# Mutations in a minibinder against 3-deoxy-manno-octulosonate cytidylyltransferase

The target is 3-deoxy-manno-octulosonate cytidylyltransferase from Pseudobdellovibrionaceae, or possibly one domain of it. Its site combines a loop near the N-terminus with neighbouring loops and helices, and the starting design is a helical minibinder of 75 residues.

Target sequence: MKIIAVIPARYASTRFPGKPLVKLKDKPLIQWVVEGAKSAKLVQEIYVATDDQRIADVVKACGGNVLMTRSECPTGTDRIFEATKDLQFDVVLNIQGDEPQITAEYIDLLAKAFLDQPGLDMATLAHPIALEDIENPNAVKVIKNANNEAIYFSRFAIPYSREKVGAQPVCEKHIGLYGYTKTFLNKFCNSEQSAIEKAESLEQLRALHLGAKIKVLSVKKPIQGVDTPEDLAKLETLLAKPKS

Starting binder sequence: QQYPFNYELLARYYRNFFEEKALGELSDEERELLEEGYALLEQIEESPGDEELVEQFAAVFKRFSDAEYERKKNQ

All structures and outcomes are computational predictions, with none measured in the laboratory.

Target T14, R15, F16 and P17 form the middle of the site, which is approached by binder helices 1 and 3. Helix 1 also faces target P229, E230 and L232, while helix 3 runs past target Y11, Q53, R54 and D57. Each step mutates the reference, the best binder so far, and is compared with it. Mutated residues always belong to the binder.

## Step 1: F57→N + Y69→M

In helix 3, F57 rests against target P17, while Y69 lies across target Q53, R54 and D57 and hydrogen-bonds to the last. The variant comes out far behind in the prediction and is discarded. It cannot be reliably placed on the target, and the loss of either aromatic side chain could be responsible.

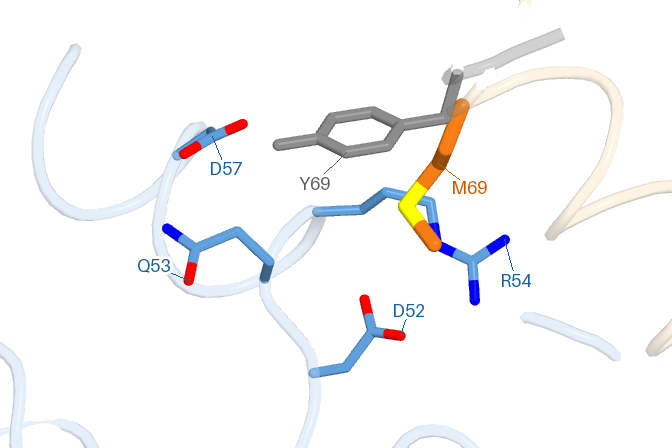
Y69→M overlaid on the earlier pose near target Q53, R54 and D57, with the old side chain gray, the new one orange and target residues blue. Each close-up shows one of several predicted models, with close polar atoms joined by dashes; the discussion ignores those that don't recur across predictions.

## Step 2: L10→Q + D66→F

L10 in helix 1 contacts target P229, and D66 in helix 3 forms a salt bridge with target R54. The prediction puts this pair far behind, so the starting design remains the reference. No dependable binding arrangement emerges. Making a nonpolar contact polar and removing a charge pair are both plausible costs, but they are not separated here.

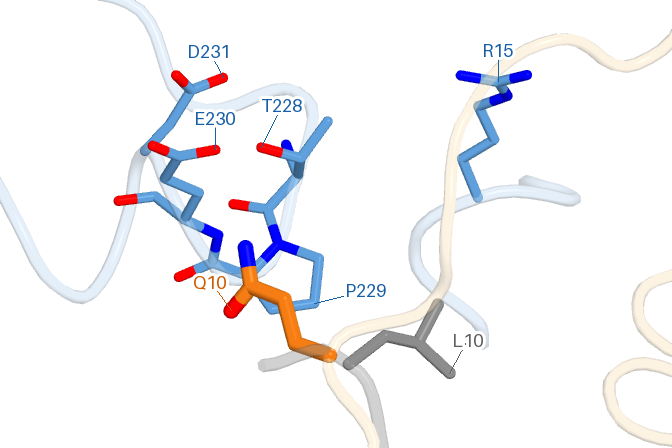
L10→Q overlaid on the earlier pose, near target R15, P229 and E230.

## Step 3: P4→S

P4, in the binder's N-terminal loop, only grazes target E230. The variant comes out about level and is not kept. Serine makes no lasting contact, suggesting that the interface depends little on this side chain.

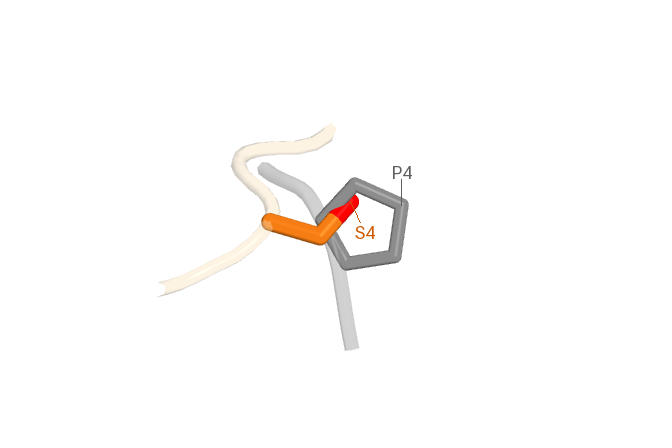
P4→S, with no target residue near enough to be drawn.

## Step 4: F57→L

This mutation replaces the helix 3 ring that meets target P17 with a smaller, branched side chain. It falls far behind in the prediction and is dropped. The binder's placement becomes uncertain. Since leucine is also nonpolar, hydrophobicity alone appears insufficient, and the ring's size or shape probably matters. Losing that ring could also account for step 1.

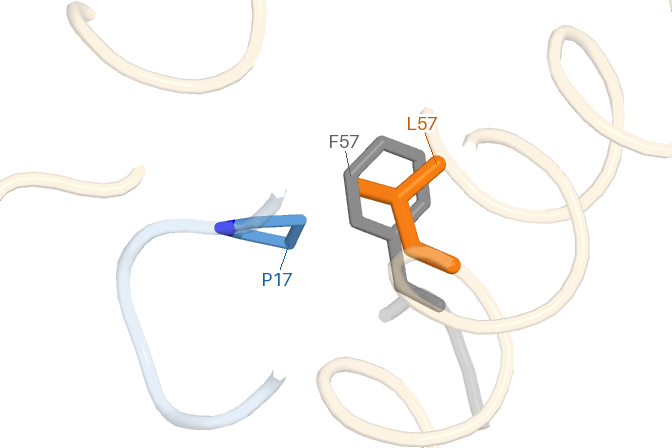
F57→L beside target P17.

## Step 5: L10→F

L10, which touches target P229 from helix 1, becomes aromatic. The variant comes out ahead in the prediction and is the new reference. F10 retains target P229 and also reaches target R15 and P17, while binder L9 gains contact with the same P229. The larger ring probably helps by spanning the space between the central loop and the target's C-terminal region, offering a flat surface that suits proline rings.

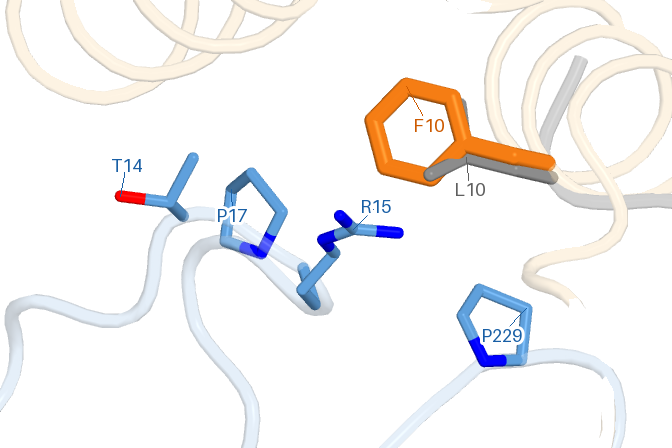
L10→F among target T14, R15, P17 and P229.

## Step 6: F5→E + L9→V

F5, in the N-terminal loop, lies against target R15 and T228, and L9 in helix 1 meets target P229 and E230. Together the mutations come out behind, and neither is retained. V9 keeps the partners of leucine, whereas E5 loses those of phenylalanine and merely brushes target N138. This points toward the missing ring as the cost, although neither mutation is tested alone.

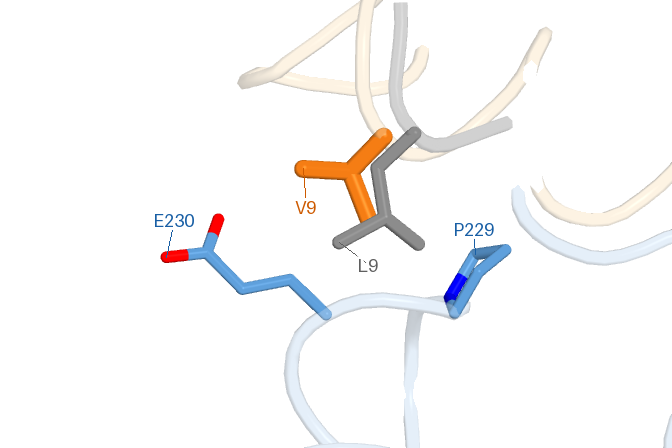
L9→V beside target P229 and E230.

## Step 7: K62→V

K62 in helix 3 contacts target Y11 and holds its positive charge near target R54. The prediction is essentially unchanged, and the reference stands. V62 still meets target Y11, now joined in nonpolar contact by binder F61 and S65. Binder A58 gains target T14, but binder F57 loses its packing against target P17. These shifts may cancel, or the repulsion removed may have been weak.

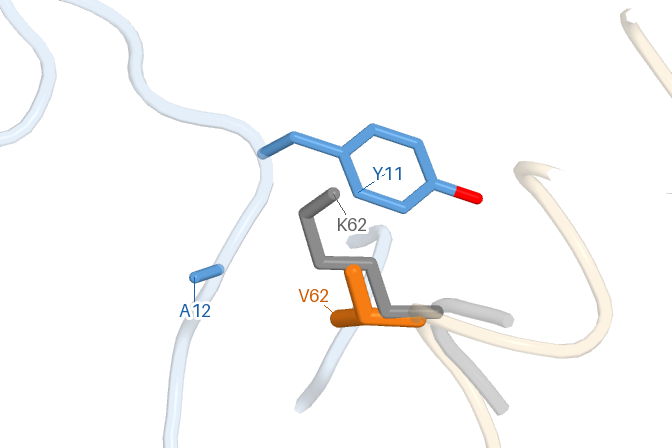
K62→V near target Y11 and A12.

## Step 8: Q1→H

The binder's first residue makes only glancing contact with target N136 and N138. With histidine there, the design finishes about even with the reference and is set aside. H1 settles against target D227, but a contact from a presumably mobile chain end may be worth little.

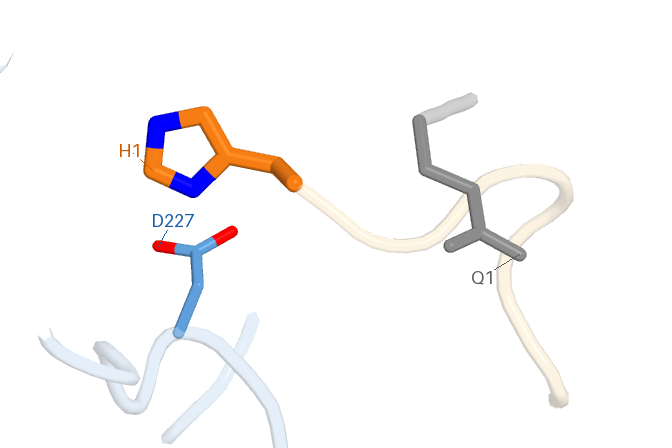
Q1→H near target D227, with the old binder overlaid on the new pose.

## Step 9: L9→A + S65→H

L9 touches target P229 and E230. S65, in helix 3, hydrogen-bonds to target Y11 and has a backbone hydrogen bond with target R54. This pair comes out ahead in the prediction and joins F10 in the reference.

H65 preserves those bonds and adds packing against target Y11, L21 and R54. A9 keeps only target E230, to which binder N6 gains a hydrogen bond. Histidine plausibly fills space that serine leaves open, and alanine may let the start of helix 1 settle differently. The gain cannot be assigned to either alone.

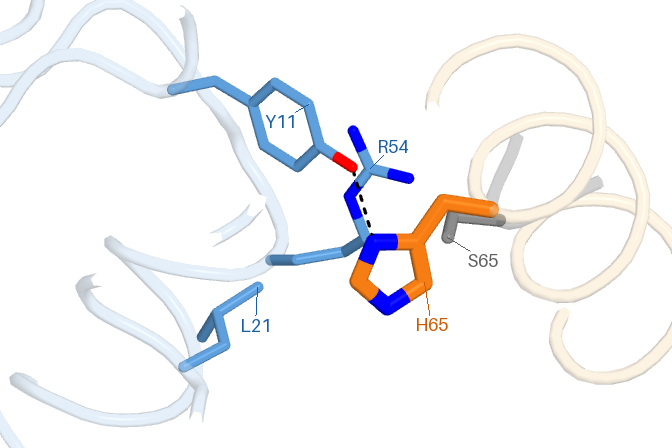
S65→H among target Y11, L21 and R54.

## Step 10: Y7→D

Y7 sits in helix 1 without a persistent partner on the target. Aspartate comes out neither ahead nor behind and is not adopted. It also stays out of contact, which probably explains why so large a chemical change is tolerated.

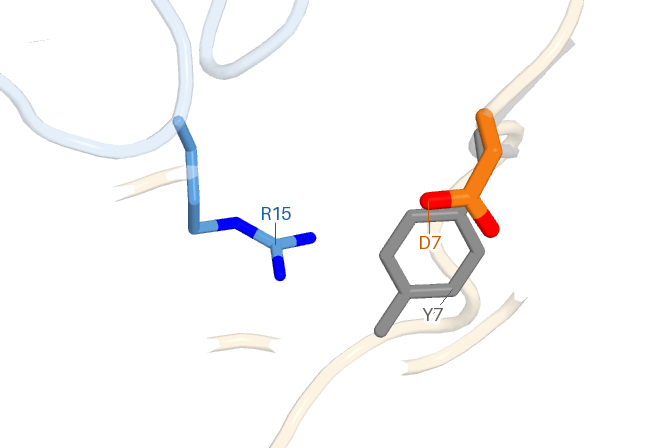
Y7→D with target R15.

## Step 11: Q2→R + N6→D

In the N-terminal loop, Q2 skims target N138, while N6 rests against target E230 and hydrogen-bonds to it. The prediction places the variant roughly level, leaving the reference as it is. R2 finds no stable partner. D6 stays against target E230 but trades the hydrogen bond for an encounter between negative charges. The contacts do not explain why this carries no evident penalty.

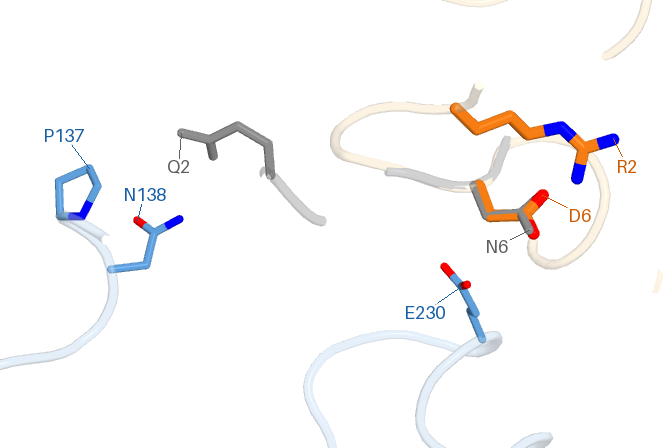
Q2→R + N6→D with target P137, N138 and E230.

## Step 12: Q2→R

Q2, with its marginal contact to target N138, is now mutated alone. The outcome is again about level, and glutamine stays. Arginine here lies against target N136, a contact absent in step 11, which suggests a loosely held terminus that adds little to predicted binding.

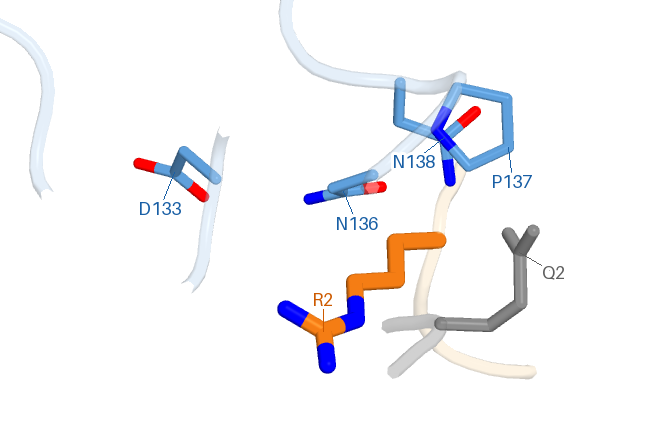
Q2→R near target D133, N136, P137 and N138.

## Step 13: F10→K + F57→L

F10 spans target R15, P17 and P229, whereas F57 now has only slight contact with target P17. The variant lands far behind in the prediction and is rejected. Its position on the target is unresolved. Lysine would put a positive charge near target R15 in place of a well-fitted ring, but F57→L was already very costly in step 4, so the share due to lysine is unknown.

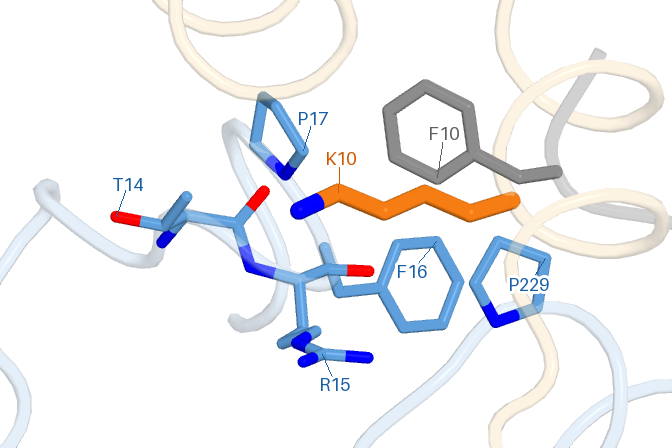
F10→K overlaid on the earlier pose, near target R15, P17 and P229.

## Step 14: L34→R

L34 belongs to helix 2 and lies away from the interface. Introducing a charge leaves the prediction about where it was, and leucine is retained. Arginine does not engage the target either and can probably reach solvent.

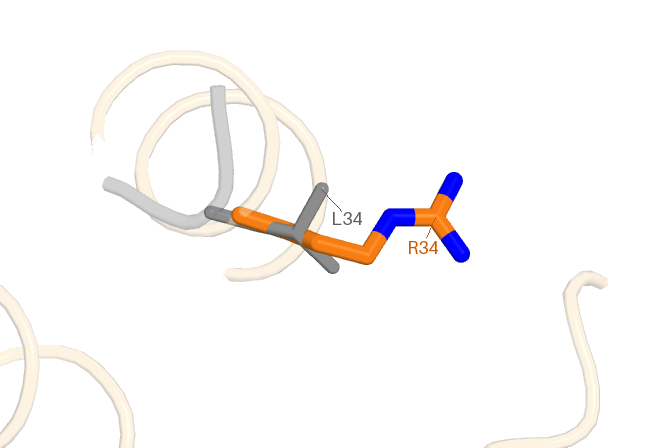
L34→R, with no target residue within drawing range.

## Step 15: N6→D

N6, hydrogen-bonded to target E230, is changed on its own. The variant roughly ties with the reference and is not carried forward. As in step 11, D6 remains against target E230 despite the like charge and the lost bond. That bond therefore seems to contribute little, perhaps because water competes for it and screens the charges.

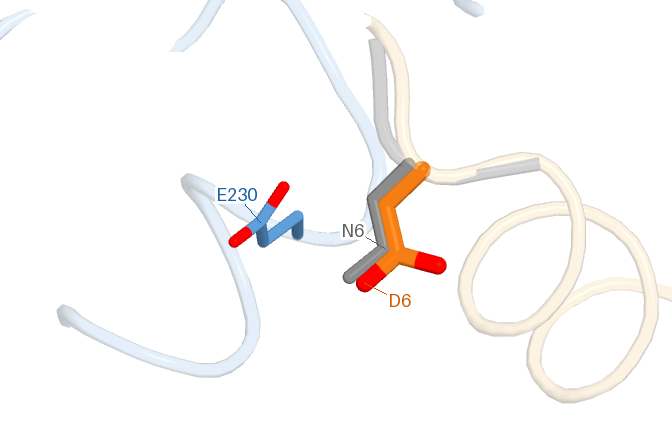
N6→D beside target E230.

## Step 16: E51→D

E51 in helix 3 forms a salt bridge with target R15 in the starting design but scarcely reaches it in the reference. The shorter acid comes out about even, so the reference holds. D51 has no regular target contact, while binder Q2 gains one with target N138. The original charge pair appears dispensable in this background.

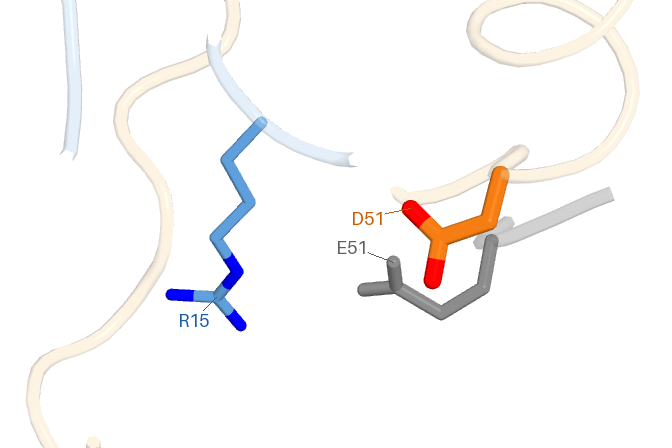
E51→D with target R15.

## The final design

The best design is the reference from step 9, carrying L9→A + L10→F + S65→H. It comes out far ahead of the start in the prediction, and its interface is modelled with confidence.

Final binder sequence: QQYPFNYEAFARYYRNFFEEKALGELSDEERELLEEGYALLEQIEESPGDEELVEQFAAVFKRFHDAEYERKKNQ

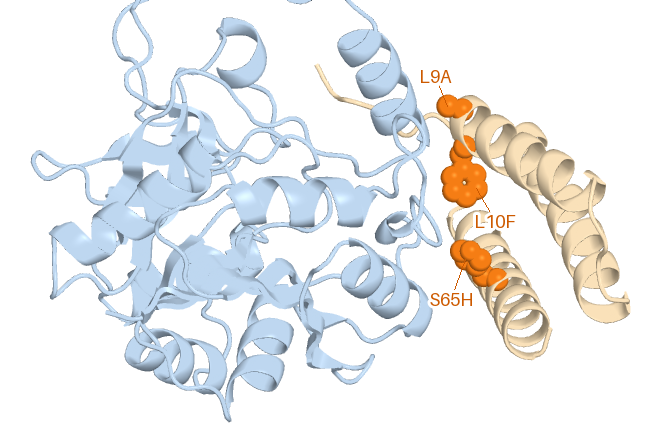
The final complex, with the target pale blue, the binder pale orange and side chains that differ from the start as orange spheres.

## What this target wants from a binder

The predictions favor aromatic side chains around target P17 and P229. The clearest gain is phenylalanine at binder position 10, which reaches both. Phenylalanine is also favored at binder position 57, where its slight final contact suggests a role in supporting the fold or neighbouring side chains. Binder Y13, Y14 and F61 extend this aromatic surface, with Y14 hydrogen-bonding to the backbone of target P17, although none of them is varied. Binder F5 covers target R15 and T228.

Near target Y11 and R54, the favored design combines packing with polar bonds through binder H65, the D66 salt bridge, and Y69, which hydrogen-bonds to target D57. Evidence for these positions comes only from paired mutations, and the gain with H65 is shared with a small alanine at binder position 9.

The predictions argue against shrinking binder F57, even to leucine. Less directly, they disfavor polar or charged residues at binder positions 5 and 10 and the removal of binder D66 or Y69. The substitutions tried at binder positions 1, 2, 4, 6, 7, 34, 51 and 62 change little, so an added peripheral contact or a relieved like charge does not by itself improve predicted binding.